The target is an MmcQ/YjbR family DNA-binding protein from Hyphomicrobiales. The site spans several strands rich in charged side chains, the neighboring loops and a helical stretch with exposed hydrophobic residues.

Target sequence: MTPQDVRRIALALPEAIESQHLGRPEFRSGGKTFATLPDEQRVVLRLHHAQQERLVRIDPARFAPATGGFGQLGWTSLSLAGADEAALQEALKMAWRNVAPKSAIFRLRASV

The binder is an antibody Fv, which starts as: VH: QITLKESGPTLVKPTQTLTLTCTVSGFSLTSYAVHWIRQPPGKALEWLGVISDDGITLYNAAFMSRLTITKDNSKNQVVLTMNNMDPVDTATYYCARSDPYDEVFDYWGQGTLVTVSS VL: DIQMTQSPSSLSASVGDRVTITCKASQDIDNELAWYQQKPGKAPKLLIYDADKRVTGVPDRFSGSGYGTDFTFTISSLQPEDIATYFCQQYYSSPLTFGQGTKLEIK

Predicted complex (target, then binder):
């Protein structure tokens, strides 16, 4: 998968927009960032600590805590080289659900 | 215009509790993290801790037993409380902003010098 | 904790000179290093992030390079307004740590 695949999937989520901070792309919903592209090799996802622990335990080849203190708070790196479409879609949706307004979450469930 | 400004006492006696307030403008505390960093005279900067956009805190282990960071999102205020002050805690105290996912400080307050002496 | 060792501690140079400051991390920090400029009595100003990326509005005479443990900050042609203390910061691991600074003066 590539950064372009991340953009395509993230921006298909309800009310998701792309923004930048210090030249790094970020994806936001409800005024909060749920994912960022620090480089060409990974996407960093806003996950709860329990979600991070489970993913890192069952799939350590693709998922790792993000660097810095925010990795301790649940931010999680997903390798783009190791990810397929389904894994990337599921991970981005999980991160988006953690920040999205309830109305946006309801619309996504209704359209599927 | 993004600004951060530290306010509070400039002189504290040993054993007293320091309370500093960082008042922010031009951004929301629900979208950015705010850190406290200090600089003792003639020494390197020391990171004290952070409060995230969601209100979760992380502290430097060297200070965590006497350090509390809180915030009031509606008042645009972040508060540092540091117990049991000692003369070695004399420093300029800064608040600084970062993204909630990247700990680089794009905006800093002007700083406030806190002197701890009898 | 990751220690950031910065050298030199002070530096005197003439206007127009190339200035080089180094920062060494006690362990691999990938490219997660920032450089700041701090003028006397002022807050630090972010110049460089991710080792080599210049913040918008920072003059192009300022540059950074490095990966892993060894990092370099360069001013290609020193200007009078560049008198300041310069320091690095790692953000690879908590706690965040800073270099001790390099005080830059004009001869």
């Amino acid at each position: 998968m590539t950064p372009q695949d991340v953009r395509r999937i993230a921006l298909a989520l309800p009310e998701a927009i792309e923004s930048q901070h210090l030249g790094r792309p970020e994806f936001r919903s409800g005024g909060k960032t749920f994912a960022t592209l620090p480089d060409e090799q990974r996407v960093v996802l806003r996950l709860h600590h329990a979600q991070q622990e489970r993913l890192v335990r069952i799939d350590p080849a693709r998922f790792a805590p993000a660097t810095g203190g925010f990795g301790q708070l649940g931010w999680t790196s997903l390798s783009l080289a190791g990810a397929d479409e389904a894994a990337l879609q599921e991970a981005l949706k999980m991160a988006w659900r953690n920040v999205a307004p309830k109305s946006a979450i309801f619309r996504l469930r209704a359209s599927v | 215009q993004i600004t951060l400004k530290e306010s509070g006492p400039t002189l504290v006696k040993p054993t007293q509790t320091l309370t500093l307030t960082c008042t922010v403008s031009g951004f929301s505390l629900t979208s950015y993290a705010v850190h406290w960093i200090r600089q003792p005279p003639g020494k390197a900067l020391e990171w004290l801790g952070v409060i995230s956009d969601d209100g979760i805190t992380l502290y430097n282990a060297a200070f965590m037993s006497r350090l509390t960071i809180t915030k009031d999102n509606s008042k645009n205020q972040v508060v540092l409380t540091m117990n049991n002050m000692d003369p070695v805690d004399t420093a300029t105290y800064y608040c600084a902003r970062s993204d909630p996912y990247d700990e680089v400080f794009d905006y800093w307050g002007q700083g406030t010098l806190v002197t701890v002496s009898s | 904790d990751i220690q950031m060792t910065q050298s030199p501690s002070s530096l005197s140079a003439s206007v127009g000179d190339r200035v080089t400051i180094t920062c060494k991390a006690s362990q691999d920090i990938d490219n997660e290093l920032a450089w700041y400029q701090q003028k006397p009595g002022k807050a630090p100003k972010l110049l460089i992030y991710d080792a080599d990326k210049r913040v918008t509005g920072v003059p192009d005479r300022f540059s950074g390079s490095g990966y892993g443990t060894d990092f370099t900050f360069t001013i290609s042609s020193l200007q009078p307004e560049d008198i300041a203390t310069y320091f690095c910061q790692q953000y690879y691991s908590s706690p965040l740590t800073f270099g001790q600074g390099t005080k830059l003066e004009i001869k």

All structures here are modeled, so read every effect on binding as a prediction, not a measurement. Binder residues are marked VH or VL and numbered sequentially along each chain. Each mutant is built on the current lead, which changes only when a mutant beats it.

Does VH Y101R + VL S94R improve binding, or is it a liability? VH Y101, in CDR-H3, hydrogen-bonds to target E26 and rests against T33, T36 and W75. VL S94, in CDR-L3, only grazes target G68, G69 and Q72.

It's a major predicted liability, and the mutant has no reliable bound pose. Losing a well-packed aromatic ring is a plausible cause, though the two replacements can't be separated.

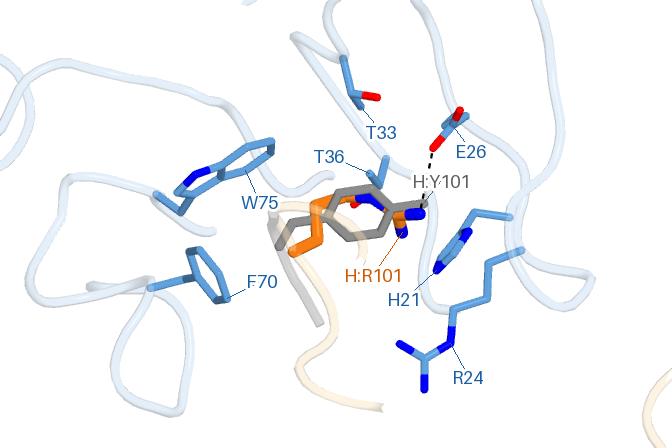
VH Y101R, with the old side chain in gray, the new one in orange and target residues including E26, T33, T36 and W75 in blue. Here and below, any dashes link polar atoms that lie close in one sampled model; the text counts only contacts that most of the models share.

Quick check on VH D54T: gain, loss, or wash? This CDR-H2 aspartate forms salt bridges with target K32 and R46.

A large predicted loss, with no convincing placement on the target. Threonine can hydrogen-bond but has no charge, which probably makes it a poor partner for two basic side chains.

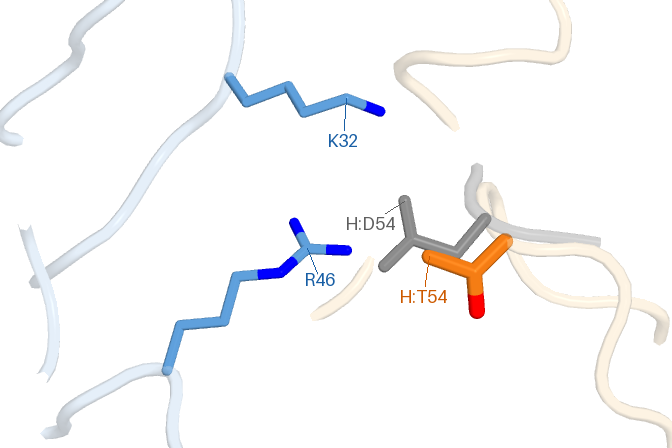
VH D54T beside target K32 and R46.

Does VH V104Y make the antibody bind better? The valine, in CDR-H3, sits against target L22.

No, it is predicted to bind far worse, and the complex becomes uncertain. Tyrosine may simply be too bulky for this spot.

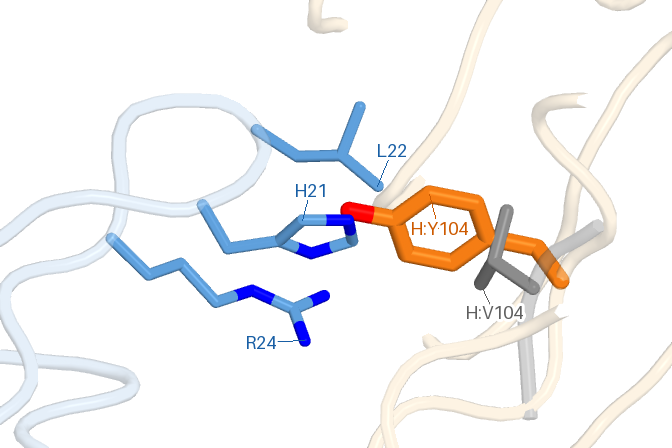
VH V104Y, overlaid on the current lead's pose, near target H21, L22 and R24.

Is VH I56T + VH L58F an improvement or a liability? Both sit in CDR-H2 and face the helical stretch, VH I56 touching target L73 and VH L58 touching G69.

It's a serious liability in the prediction, which yields no trustworthy pose. Threonine gives up hydrophobic surface and phenylalanine needs more room, so either could spoil the fit.

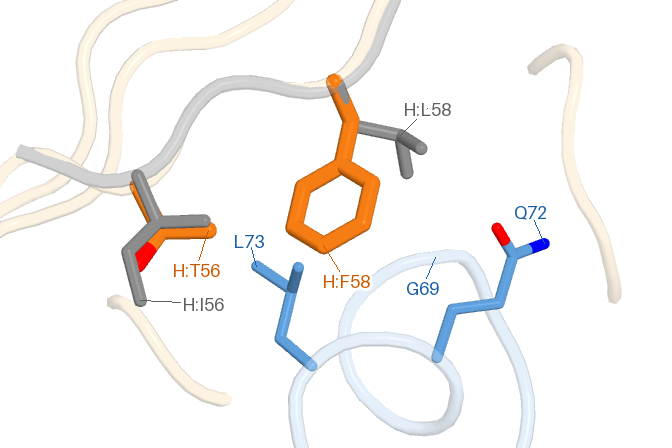
VH I56T + VH L58F, overlaid on the current lead's pose, with target G69, Q72 and L73.

Gain, loss, or wash for VH D53N + VH P100A? VH D53, in CDR-H2, pairs with target K32 and R46, while the backbone of VH P100, in CDR-H3, hydrogen-bonds to target W75.

A heavy computed loss, with the binding geometry unresolved. Asparagine removes a charge that complements the target, and alanine may loosen a loop that proline holds in shape. Either or both could be responsible.

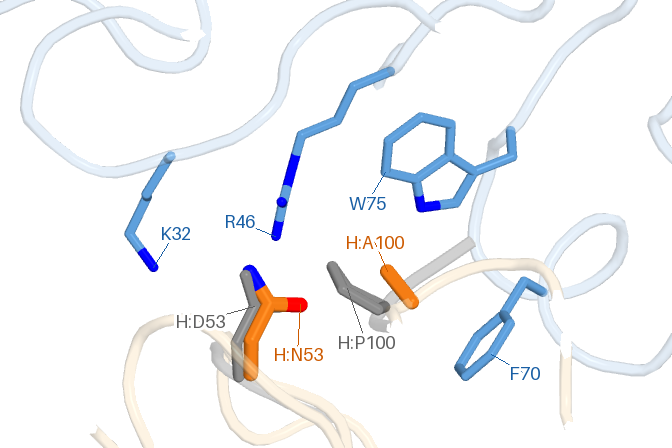
VH D53N + VH P100A, overlaid on the current lead's pose, with target K32, R46, F70 and W75.

Does binding go up with VH D53R + VL S94F? Here the aspartate bridging target K32 and R46 changes along with the serine that skims target G68, G69 and Q72.

No, predicted binding falls sharply, and no dependable pose emerges. An arginine facing two positive charges would probably be repelled, although the new phenylalanine may contribute too.

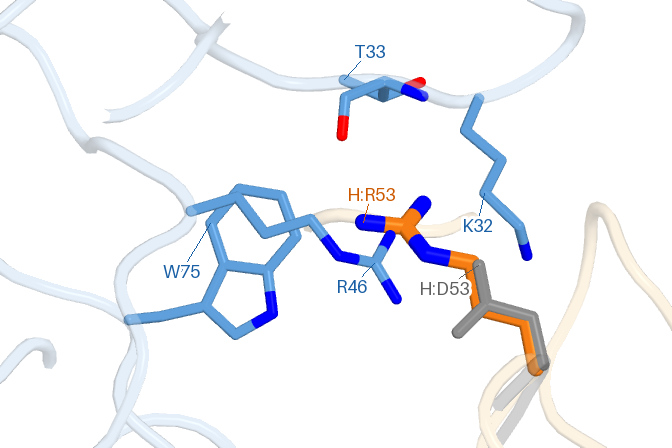
VH D53R, overlaid on the current lead's pose, among target K32, T33, R46 and W75.

Does VH E103V help binding, or is it a liability? This CDR-H3 glutamate hydrogen-bonds to the backbone of target G69 and lies against F70.

It's a large predicted liability, leaving no firm pose to inspect. Valine's short, branched side chain can't make that hydrogen bond and likely lacks the reach to fill the same space.

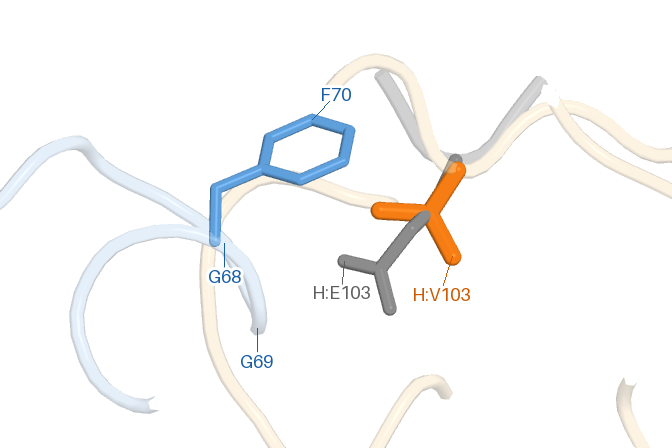
VH E103V next to target G68, G69 and F70.

What about VH D102S: gain, loss, or wash? The aspartate, also in CDR-H3, forms a salt bridge with target R24.

A large predicted gain, and this mutant becomes the current lead. Serine holds target R24 through a hydrogen bond, while a salt bridge between VL E32 and target R42 disappears. Those contacts don't explain the improvement. One possibility is that this very acidic loop settles more easily with a small, neutral residue here.

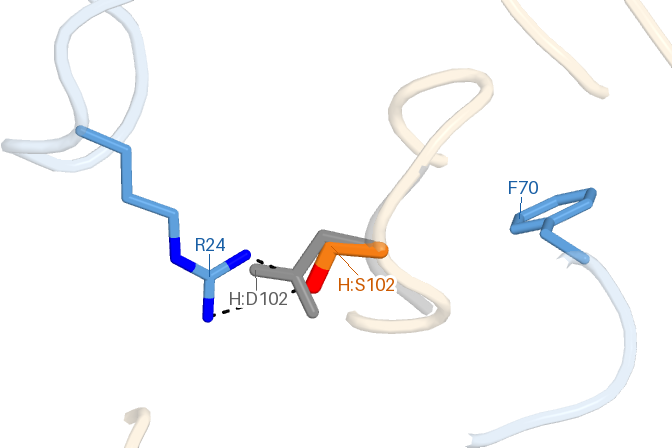
VH D102S with target R24 and F70.

Does VH Y101K make for a better binder? In the current lead, the tyrosine still bonds to target E26 and nestles against T33, T36 and W75.

No, modeled binding is much worse. Lysine touches target V44 and W75 but gives up E26, T33 and T36, and VH D99 loses its hydrogen bond to target H21. A flexible, positive chain seems a poor substitute for a broad ring with a hydroxyl, which also fits the earlier arginine result.

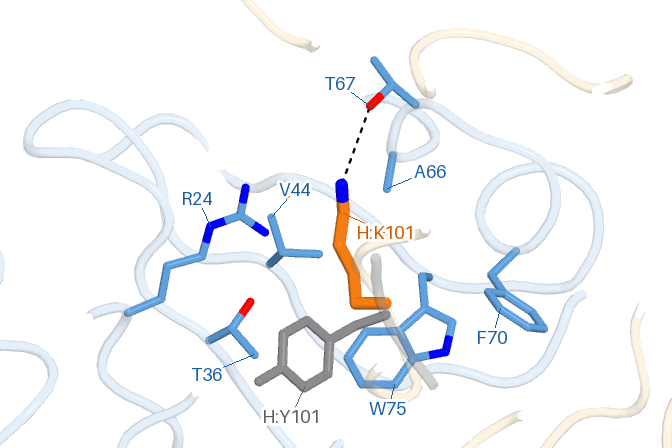
VH Y101K among target residues including T36, V44 and W75.

Is VH L58H + VL D50Q a benefit or a liability? VH L58 now contacts target G69 and Q72, and VL D50, in CDR-L2, forms a salt bridge with target R24.

It's a severe predicted liability. Histidine keeps the contact with target G69 and hydrogen-bonds to Q72, while glutamine leaves R24 and just brushes P38. Target R24 also loses its bond to VH S102 and meets VH Y101 instead. This pair alone can't tell us which replacement does the damage.

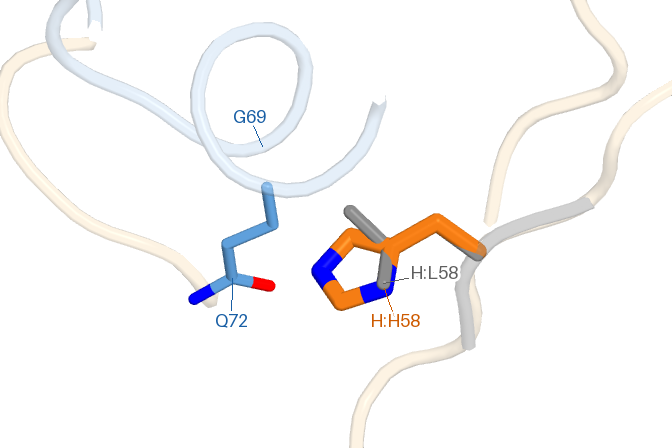
VH L58H facing target G69 and Q72.

Quick check on VH D99T + VH V104I: gain, loss, or wash? VH D99, in CDR-H3, touches and hydrogen-bonds to target H21, but sits near the likewise negative E26. VH V104 now only just reaches target L22.

A predicted gain, so both replacements join VH D102S in the current lead. Threonine still rests on target H21, without the hydrogen bond, isoleucine makes fuller contact with L22, and VH E103 picks up target G68. Less charge repulsion and snugger hydrophobic packing are both reasonable explanations, but neither replacement is tested alone.

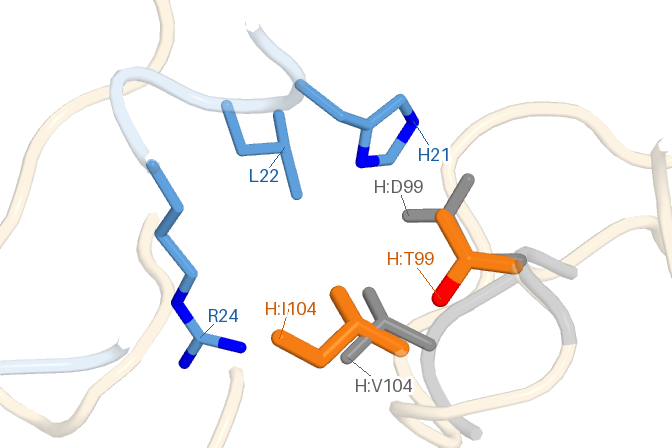
VH D99T + VH V104I with target H21, L22 and R24.

Does VL D50Q by itself make the antibody bind better? The aspartate is still paired with target R24.

No, predicted binding stays about the same, and the current lead stands. Glutamine again grazes target P38, and R24 trades its bond to VH S102 for contact with VH Y101. Target L22 swaps VH I104 and VL L46 for VL V55. The salt bridge looks dispensable, which points to VH L58H as the problem in the earlier pair, although the lead has changed since then.

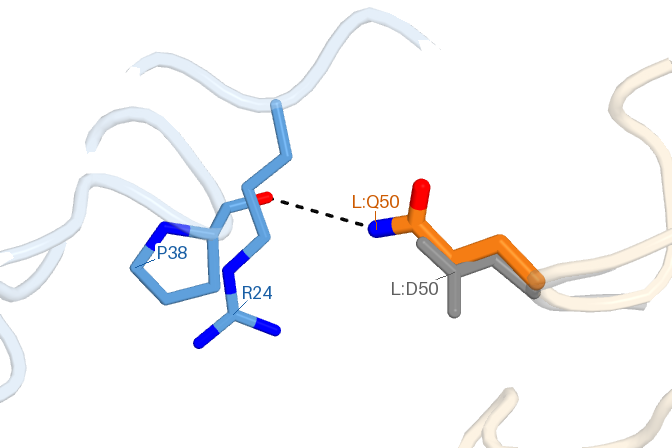
VL D50Q near target R24 and P38.

Does VH D53E + VL Y92F improve binding, or is it a liability? VH D53 bridges target K32 and R46. VL Y92, in CDR-L3, leans on target T67 and shares a backbone-to-backbone hydrogen bond with G68.

It's a predicted liability. Phenylalanine preserves the tyrosine's contacts, but glutamate holds only target R46, and the backbone of VH T30 also lets go of K32. The longer acid is the likelier culprit, suggesting that reach matters as well as charge, though the pair doesn't prove it.

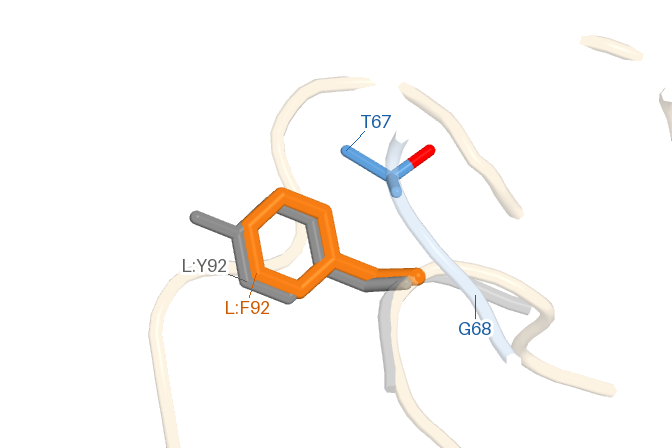
VL Y92F against target T67 and G68.

Is VH D106N + VL S93E a gain, a loss, or a wash? In the current lead, VH D106 in CDR-H3 hydrogen-bonds to target H21, and VL S93 in CDR-L3 has only a glancing contact with target G68.

A computed loss. Asparagine drops the hydrogen bond and merely skims target H21 and L22, while framework residue VL L46 loses touch with L22. The new glutamate stays peripheral. A looser hold around target H21 may be the cause, but the added VL charge can't be ruled out.

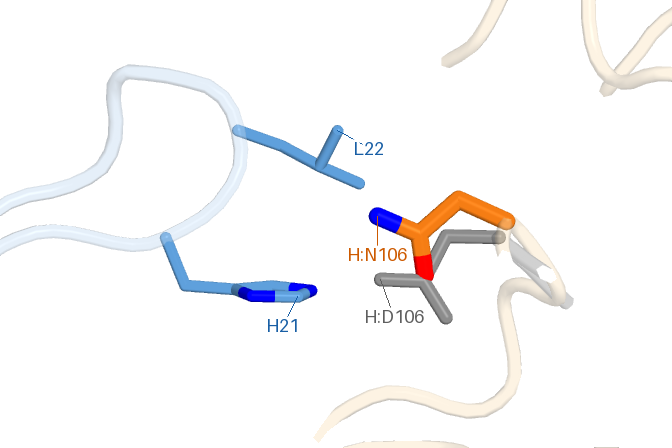
VH D106N beside target H21 and L22.

Does VH I56V + VL D50K strengthen binding? The isoleucine lies against target L73, and the aspartate pairs with target R24.

No, expected binding hardly moves, so neither replacement is kept. Valine still reaches target L73, lysine hydrogen-bonds to the backbone of P38, and R24 loses its bond to VH S102. Even a charge reversal seems tolerable at VL 50, perhaps because lysine finds another partner, though the two replacements could also offset each other.

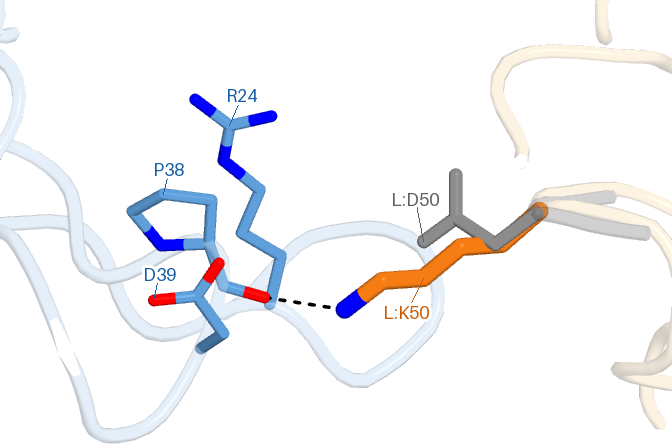
VL D50K with target R24, P38 and D39.

And VL D50A: gain, loss, or wash? This trims the same partner of target R24 down to a methyl group.

A predicted wash, leaving the current lead in place. Alanine makes no consistent target contact, VH S102 again loses its bond to target R24, and VL V55 meets target L22. Apparently neither polar link to R24 contributes much overall.

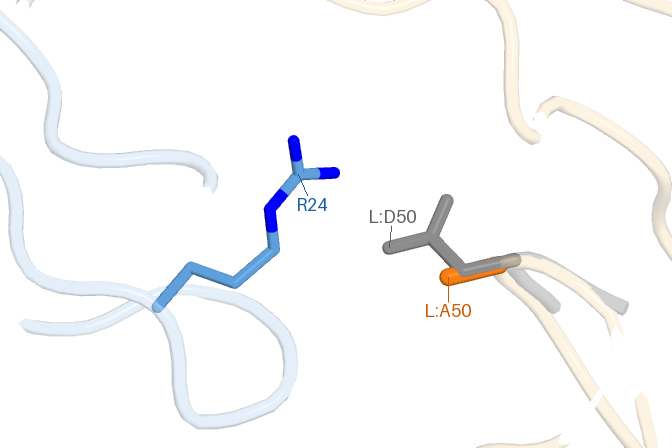
VL D50A near target R24.

Does VH E103Q improve binding, or is it a liability? The glutamate lies across target G68 and F70 and hydrogen-bonds to the backbone of G69.

It's a liability in the prediction. Glutamine keeps the hydrogen bond and the contact with target F70 but slips off G68, and VH A33 in CDR-H1 no longer reaches F70. Together with the valine result, this suggests that the spot suits both glutamate's length and its charged end, a strong acceptor for a backbone hydrogen bond.

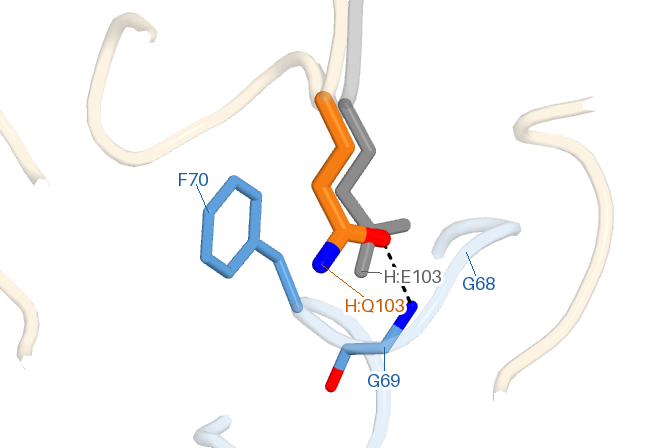
VH E103Q alongside target G68, G69 and F70.

The best design overall is VH D99T + VH D102S + VH V104I, with VL unchanged. It is predicted to bind far better than the starting antibody, and its interface is modeled with confidence.

Final sequence: VH: QITLKESGPTLVKPTQTLTLTCTVSGFSLTSYAVHWIRQPPGKALEWLGVISDDGITLYNAAFMSRLTITKDNSKNQVVLTMNNMDPVDTATYYCARSTPYSEIFDYWGQGTLVTVSS VL: DIQMTQSPSSLSASVGDRVTITCKASQDIDNELAWYQQKPGKAPKLLIYDADKRVTGVPDRFSGSGYGTDFTFTISSLQPEDIATYFCQQYYSSPLTFGQGTKLEIK

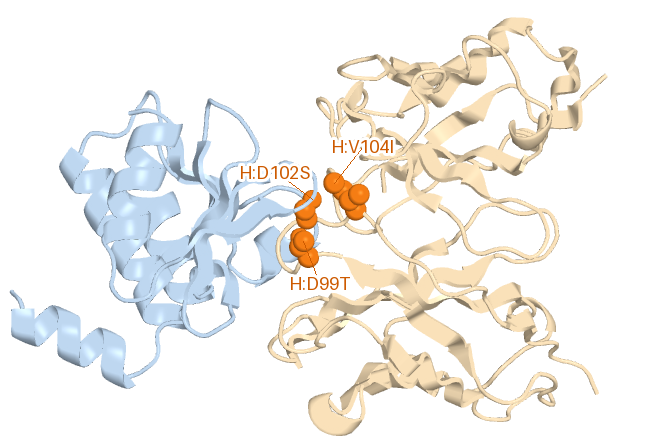
The whole final complex, with the target in pale blue, the binder in pale orange and the side chains of VH D99T + VH D102S + VH V104I as orange spheres.

So what does this target want from a binder? In CDR-H3, the predictions favor a tyrosine at VH 101, lying on target T33, T36 and W75 and bonding to E26, and a glutamate at VH 103 against target G68, G69 and F70. They prefer a small, neutral serine to aspartate at VH 102, the clearest single improvement. Threonine at VH 99 and isoleucine at VH 104 are favored as a pair beside target H21 and L22, where VH D106 also looks worth keeping.

In CDR-H2, the predictions favor aspartates at VH 53 and 54, facing the basic patch of target K32 and R46, although only VH 54 is tested alone. Aliphatic side chains at VH 56 and 58 appear to suit the helical surface around target G69, Q72 and L73. VL 50 is permissive despite its salt bridge, accepting glutamine or alanine with little predicted change.

The predictions argue against a flexible positive residue at VH 101, a bulky ring at VH 104, and removing the charge at VH 54 or 103. With less certainty, they also discourage lengthening, neutralizing or reversing the acid at VH 53, and putting a ring at VH 58. Judge each acid by its surroundings: in these models the ones facing target R46 and the G69 backbone earn their place, while those facing R24 can go.